# Fitting a minibinder to a HicB-like antitoxin

This site posed a problem of mixed chemistry. Along a helical surface, nonpolar side chains lay between acidic residues at one end and a lysine and histidine at the other, while a neighboring loop and strand offered backbone hydrogen bonding. A binder had to cover the nonpolar patches without stranding the polar groups. The target was a HicB-like antitoxin domain-containing protein, possibly just one domain of it, and the binder was a 92-residue miniprotein.

Target sequence: MEVLGICYSFTMKVLNYTVYLQKAPDGGYVVSAPALAGCVTQGESRQEALEMIKDAISVYIASLKKHGENIPTDTAEIEKVSVSV

Starting binder: EEERRLEEAAREQDRLVRRAYRERGWPFDEELASRLAILLDAAVALSRKRKSKSDRAVSFRLPGPVQFTLRRRRDPRSGRVRFEPSVRVLNQ

Structure prediction before any mutation:
Amino acid sequence: MEVLGICYSFTMKVLNYTVYLQKAPDGGYVVSAPALAGCVTQGESRQEALEMIKDAISVYIASLKKHGENIPTDTAEIEKVSVSV
Amino acid sequence: EEERRLEEAAREQDRLVRRAYRERGWPFDEELASRLAILLDAAVALSRKRKSKSDRAVSFRLPGPVQFTLRRRRDPRSGRVRFEPSVRVLNQ
Repeated sequence: MEVLGICYSFTMKVLNYTVYLQKAPDGGYVVSAPALAGCVTQGESRQEALEMIKDAISVYIASLKKHGENIPTDTAEIEKVSVSV
Repeated sequence: EEERRLEEAAREQDRLVRRAYRERGWPFDEELASRLAILLDAAVALSRKRKSKSDRAVSFRLPGPVQFTLRRRRDPRSGRVRFEPSVRVLNQ
């Protein structure tokens, strides 16, 4: 009803989470967010899987807030190591 | 009506997950119950937000490992939407 001079004066908050994208044995992709326990989704294509995990993370965080839980921070680090075999 | 069916499916999803643990003799403590509630709310919220062109499924995993899936299906003849909860216990 009444909307008086509402300027979008706040920057949107952006959270970043590391995700693991893996090819499934039967095709498609499985994507998980290690910092968010249980947040694992699938998609038939790389693009679909990434879209799904973004949506899943968003609702996962909203659900955490609804239940009064802390929002985990992304502590994941990716490191490549070389080994002789 | 669609919302009511989704809520009913969420309750069934909860029952299926708990049964999977019980049938295997796996512990189901308060922390796991809280995690399930959080993941179910997330699955329901995602099902509401999806305006997918096709049938889609939302999956989340619990320790065990137990994966639950809430699938939205549209009957191609009637156009009626139904929600199909399921559980899969993942092997090592």

All structures and effects on binding described here were computed, not measured.

Initially, the binder's second helix lay across target M52 to E69, and its first strand reached target G38 to V40 and E48. Each candidate was made from, and compared with, the best design so far, called the reference.

## K51R

K51R left predicted affinity essentially unchanged. Neither lysine nor arginine at this binder loop position touched the target steadily, and the positive charge was conserved. Binder K49 picked up contact with target V59, to no evident benefit. The starting design remained the reference.

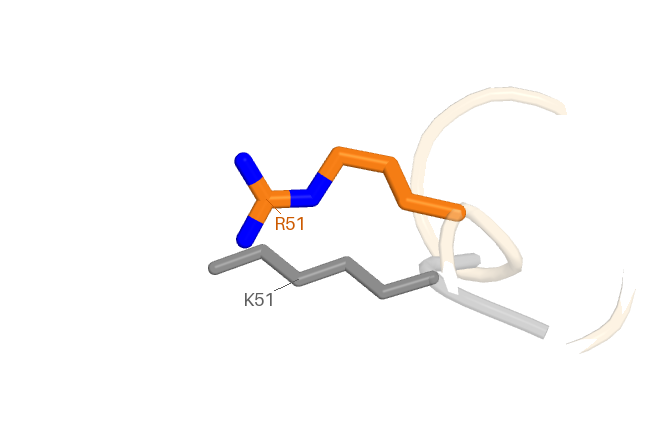
K51R, with the old side chain gray and the new one orange; target residues, blue in the close-ups, are too distant to appear here. Here and below, any dashes link polar atoms that lie close in one sampled model; a bond that most other predictions lack is treated as absent in the text.

## R35F

With R35F, computed binding went up. In the binder's second helix, arginine had hydrogen-bonded to target Y60, whereas phenylalanine rested against A37 in the target's loop. An exposed hydrogen bond competes with water, so covering a nonpolar patch may have been worth more. This candidate became the reference.

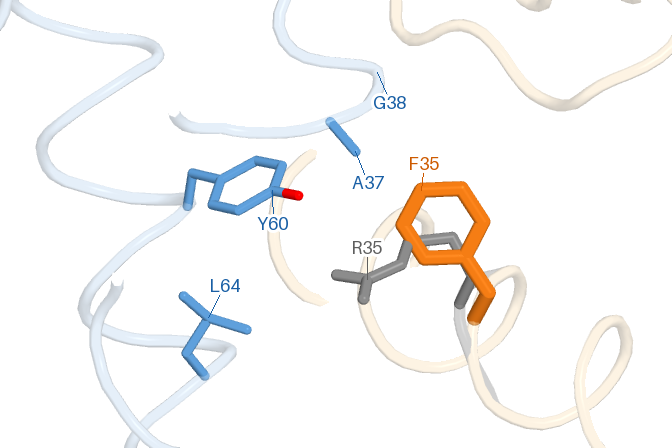
R35F beside target A37, G38, Y60 and L64.

## A37S + F60S

Predicted affinity decreased with A37S + F60S. Binder position 37 only grazed target H67, as either residue. In the binder's strand, F60 had lain against target C39 and Y60, and serine replaced that packing with a hydrogen bond to the target G38 backbone. Losing the ring was the likelier cause, though neither mutation was tested alone. Both were discarded.

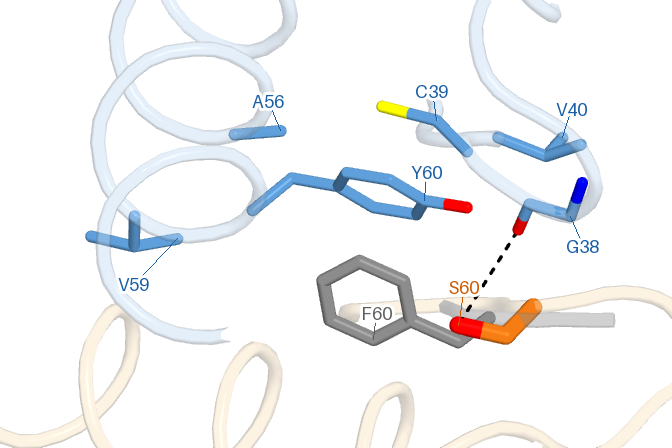
F60S among target G38, C39, V40, A56, V59 and Y60.

## I38Q + A45P

I38Q + A45P sent computed binding sharply down, and the complex could not be modelled reliably. Binder I38 had nestled against target L64, H67 and E69, with a backbone hydrogen bond to S63, while binder A45 had met target V59. Glutamine added polarity and proline tends to break helices, so either could have disrupted the second helix's fit. The reference stayed.

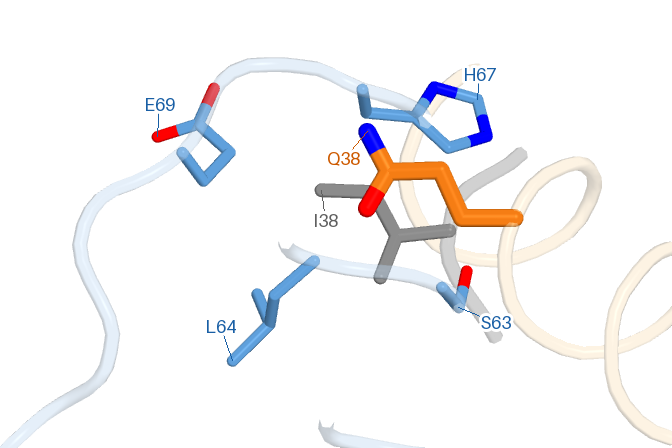
I38Q laid onto the earlier design's pose, near target S63, L64, H67 and E69.

## I38H + A57W

A large decrease in predicted affinity followed I38H + A57W, again without a dependable binding arrangement. Histidine put a polar ring in place of the isoleucine beside target L64. In the binder's strand, A57 had just brushed target T41 and M52, where tryptophan may have lacked room. The effects could not be separated, and neither mutation was kept.

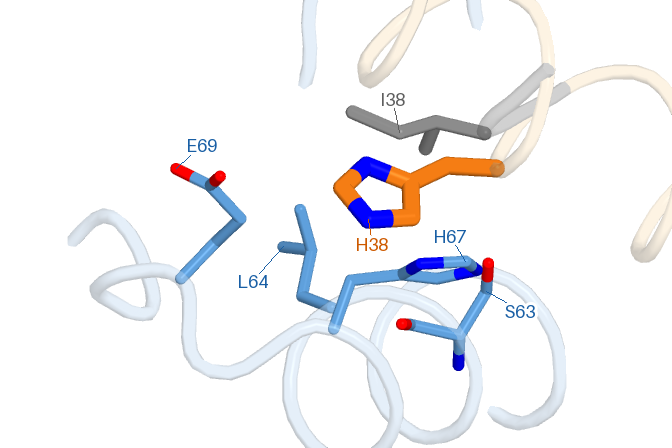
I38H with target S63, L64, H67 and E69.

## A42Q

A42Q alone made computed binding go down steeply and left the binder's placement uncertain. Alanine in the second helix had sat directly against target V59. Closely packed helices often need a small side chain where they meet, and glutamine was probably too long and polar for this gap. Alanine was retained.

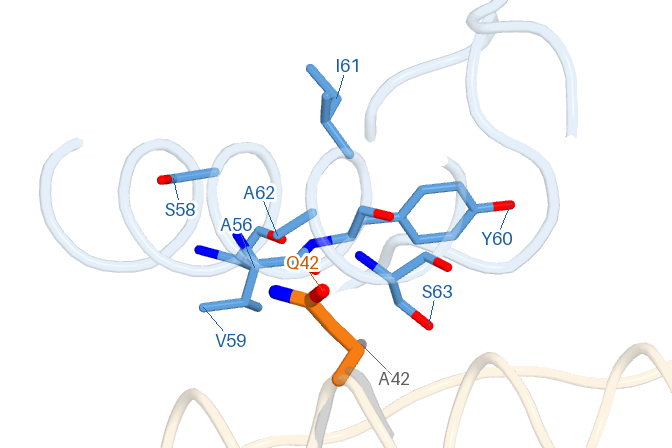
A42Q laid onto the earlier design's pose, facing target A56, V59, Y60 and S63.

## L46Q

Predicted affinity held about level with L46Q. Leucine in the binder's second helix had touched target D55, A56 and V59, while glutamine kept only V59. Binder R50 lost its salt bridge to target D55 and binder F60 its contact with target C39, but binder V58 gained packing on target A56. That gain may have offset the losses. The reference was unchanged.

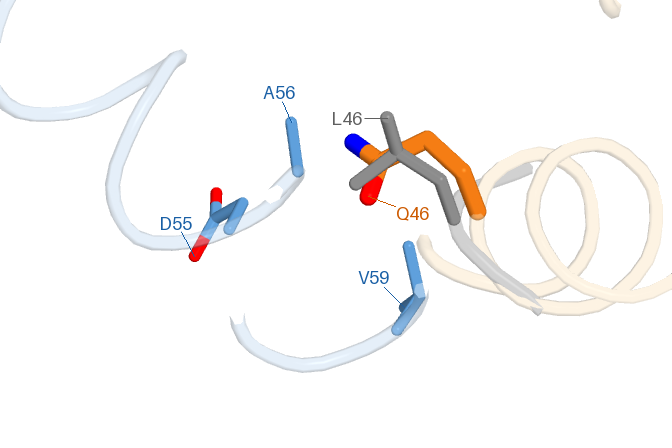
L46Q next to target D55, A56 and V59.

## D55Y

D55Y made little difference to computed binding. The aspartate in this binder loop had no lasting target contact. Tyrosine reached target M52, hydrogen-bonded to target D55 and made a backbone hydrogen bond with target E48, while binder L46 lost touch with target V59. The cost of ordering a loop may have cancelled the new interactions. The mutation was not carried forward.

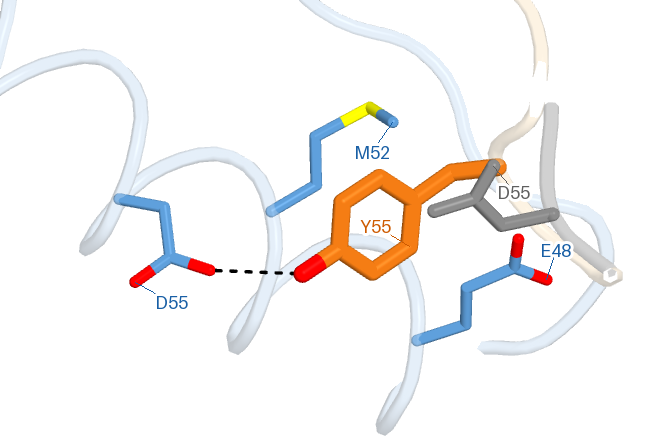
Binder D55Y with target E48, M52 and D55.

## Q13L + R61Q

Predicted affinity increased with Q13L + R61Q, which became the reference. Position 13, in the binder's first helix, stayed clear of the target. In the binder's strand, glutamine preserved the arginine's backbone-to-backbone hydrogen bond with target G38 and its packing on V40, though not its packing on G38. These contacts did not explain the gain, and neither mutation could be credited separately.

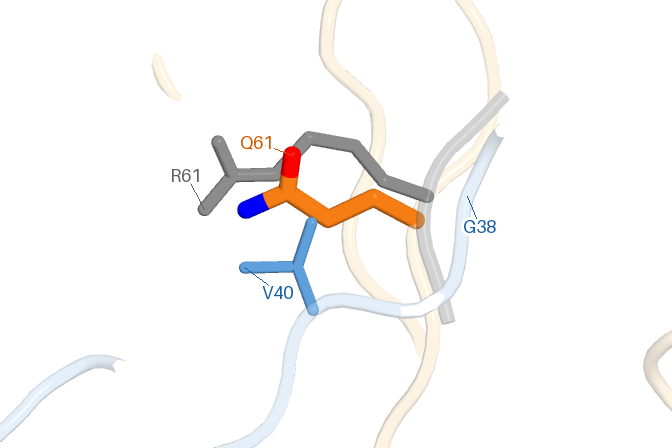
R61Q beside target G38 and V40.

## K49H

Computed binding went down with K49H. In the reference, this lysine in the binder's second helix lay against target D55 and formed a salt bridge with it. Histidine, shorter and mostly uncharged, made no persistent contact, and binder L46 lost its packing on target M52. Reach and charge may both have mattered, and lysine stayed.

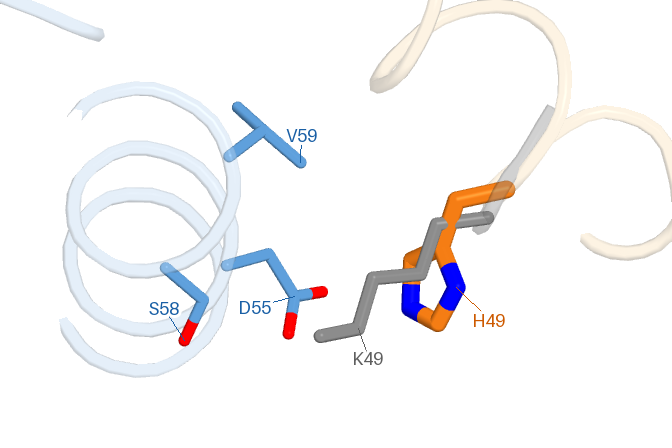
K49H near target D55, S58 and V59.

## A37D

A37D had no appreciable effect on predicted affinity. Alanine in the binder's second helix had skimmed target H67, and aspartate skimmed both S63 and H67, while binder L46 lost contact with target V59. The position seemed peripheral enough to tolerate a charge, which also pointed toward F60S in the earlier A37S + F60S loss. The reference stood.

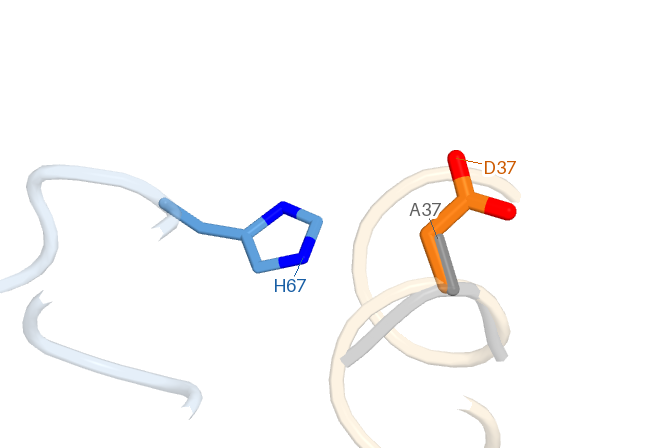
Binder A37D near target H67.

## A20L + K51R

Computed binding went up with A20L + K51R, and both were carried forward. Neither position, in the binder's first helix and a loop respectively, engaged the target before or after. Binder K49 even lost its salt bridge to target D55, so the contacts offered no explanation. K51R had been neutral in the starting design, hinting that A20L helped, perhaps through the binder's own fold, but A20L was never tested alone.

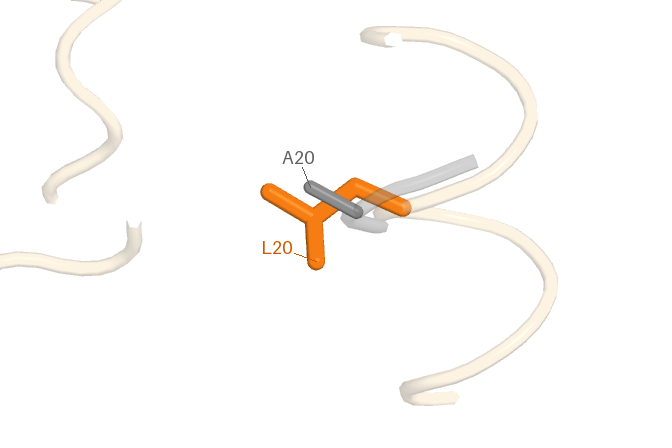
A20L, with no target residue close enough to be drawn.

## I38V + F60E

For I38V + F60E, predicted affinity decreased greatly. Valine at binder position 38 kept the backbone hydrogen bond to target S63 and packing on L64 and H67, but lost packing on S63 and E69. At binder position 60, glutamate abandoned the ring's contacts with target C39, A56 and Y60 and only brushed G38 to V40. Binder L46 and Q61 also lost packing.

Placing a charge on a largely nonpolar patch was a plausible cause, although the shorter valine may have contributed. Both mutations were dropped.

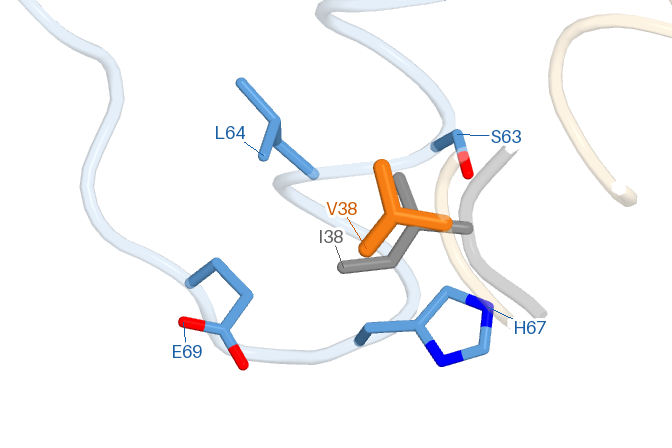
I38V against target S63, L64, H67 and E69.

## L46V

L46V drove computed binding far down. Binder L46 had spanned target M52, D55, A56 and V59, whereas valine reached only V59. Binder R50 lost both target M52 and its salt bridge to target D55, although binder K49 regained its own bridge.

L46Q had suffered similar losses harmlessly in an earlier reference, so contacts alone did not explain the difference. Valine is shorter than either alternative and branches next to the backbone, which may have suited this helix poorly. Leucine stayed.

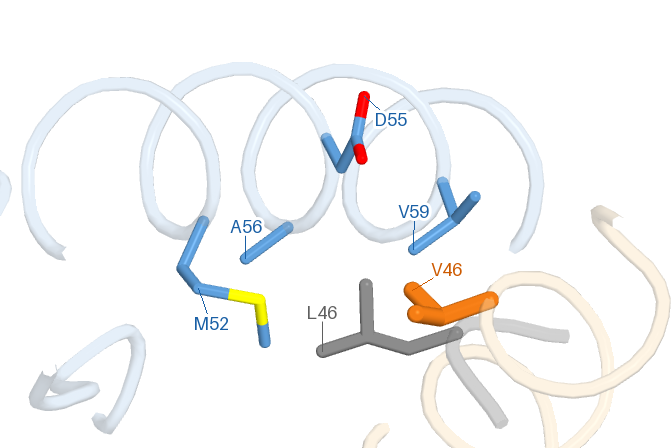
L46V facing target M52, D55, A56 and V59.

## D41L

Predicted affinity decreased markedly with D41L. Aspartate in the binder's second helix had formed a salt bridge with target K66 and a hydrogen bond with H67. Leucine lay against target S63, K66 and H67 but could make neither interaction, probably leaving polar groups covered without a partner. Binder K49 regained its bridge to target D55, yet the candidate did not replace the reference.

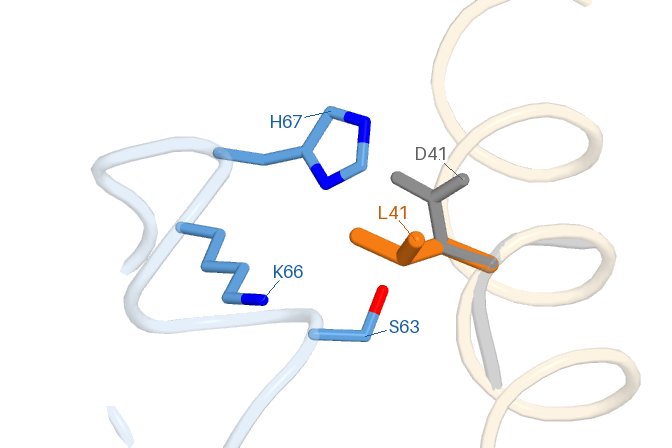
D41L beside target S63, K66 and H67.

## L46V + R50M

With L46V + R50M, computed binding went down heavily, and no trustworthy model of the complex emerged. Both second-helix residues had packed against target M52 and D55, with binder R50 also supplying a salt bridge that methionine could not form. L46V had already caused a large loss alone, so the share due to R50M was unknown. Neither was adopted.

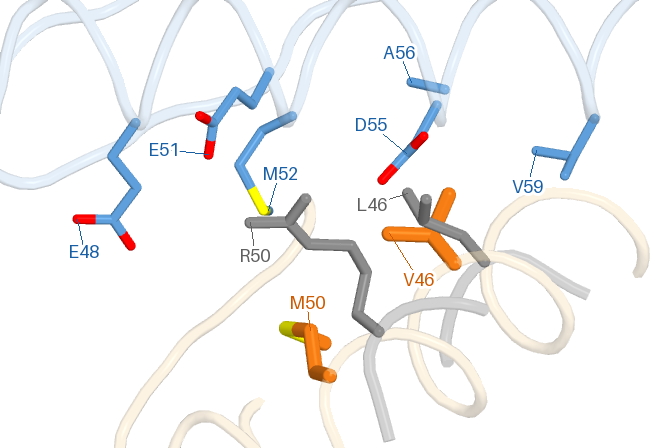
L46V + R50M with target E48, M52, D55, A56 and V59.

## D41E + Q61T

D41E + Q61T produced a large decrease in predicted affinity. Glutamate at binder position 41 retained the interactions with target K66 and H67, adding a hydrogen bond to S63 and packing on all three. Threonine at binder position 61 kept the backbone hydrogen bond to target G38 and the packing on V40. The contacts did not account for the loss. A longer acid might have strained the fit, but Q61T could equally have been responsible, and both were discarded.

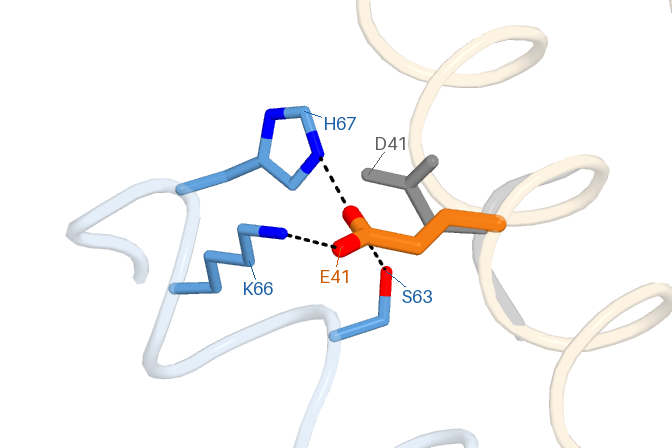
D41E with target S63, K66 and H67.

## The resulting design

The best design was the A20L + K51R candidate, which carried Q13L + A20L + R35F + K51R + R61Q relative to the start. Its computed binding was far stronger than the starting design's, and its interface was predicted with confidence.

Final binder: EEERRLEEAARELDRLVRRLYRERGWPFDEELASFLAILLDAAVALSRKRRSKSDRAVSFQLPGPVQFTLRRRRDPRSGRVRFEPSVRVLNQ

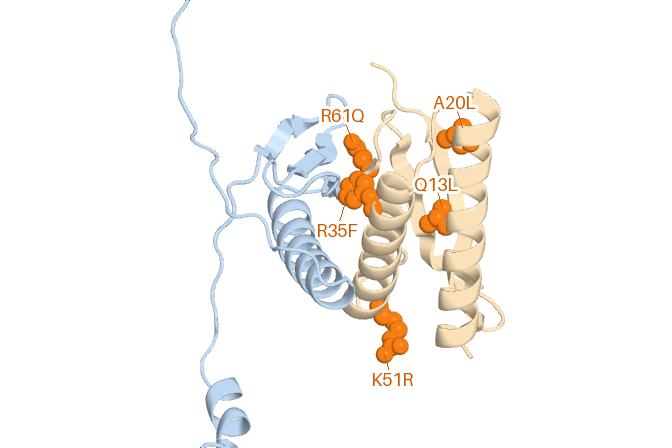
The final complex, with the target pale blue, the binder pale orange and side chains that differ from the start as orange spheres.

## What the predictions favored

The predictions favored a closely fitted binder helix, with phenylalanine at 35 against target A37, a small alanine at 42 against target V59, and leucine at 46 across target M52 to V59, where glutamine was tolerated. The best design also kept binder I38 beside target L64, A45 against target V59, and L39 and F60 against target Y60. Of these, I38, A45 and F60 were changed only in paired mutations, always unfavorably, and L39 was never varied.

Around this core, the models favored complementary charges: binder D41 for target K66 and H67, binder K49 and R50 near target D55, and the untested binder R56 for target E44 and E48. Binder Q61 held target G38 through its backbone. Leucines at binder positions 13 and 20 accompanied predicted gains without touching the target.

The predictions argued against a bulky polar residue at binder position 42, valine at 46, leucine at 41 and histidine at 49, and less directly against proline in the contact helix or losing the ring at 60. Extra contacts alone did not reliably raise predicted affinity.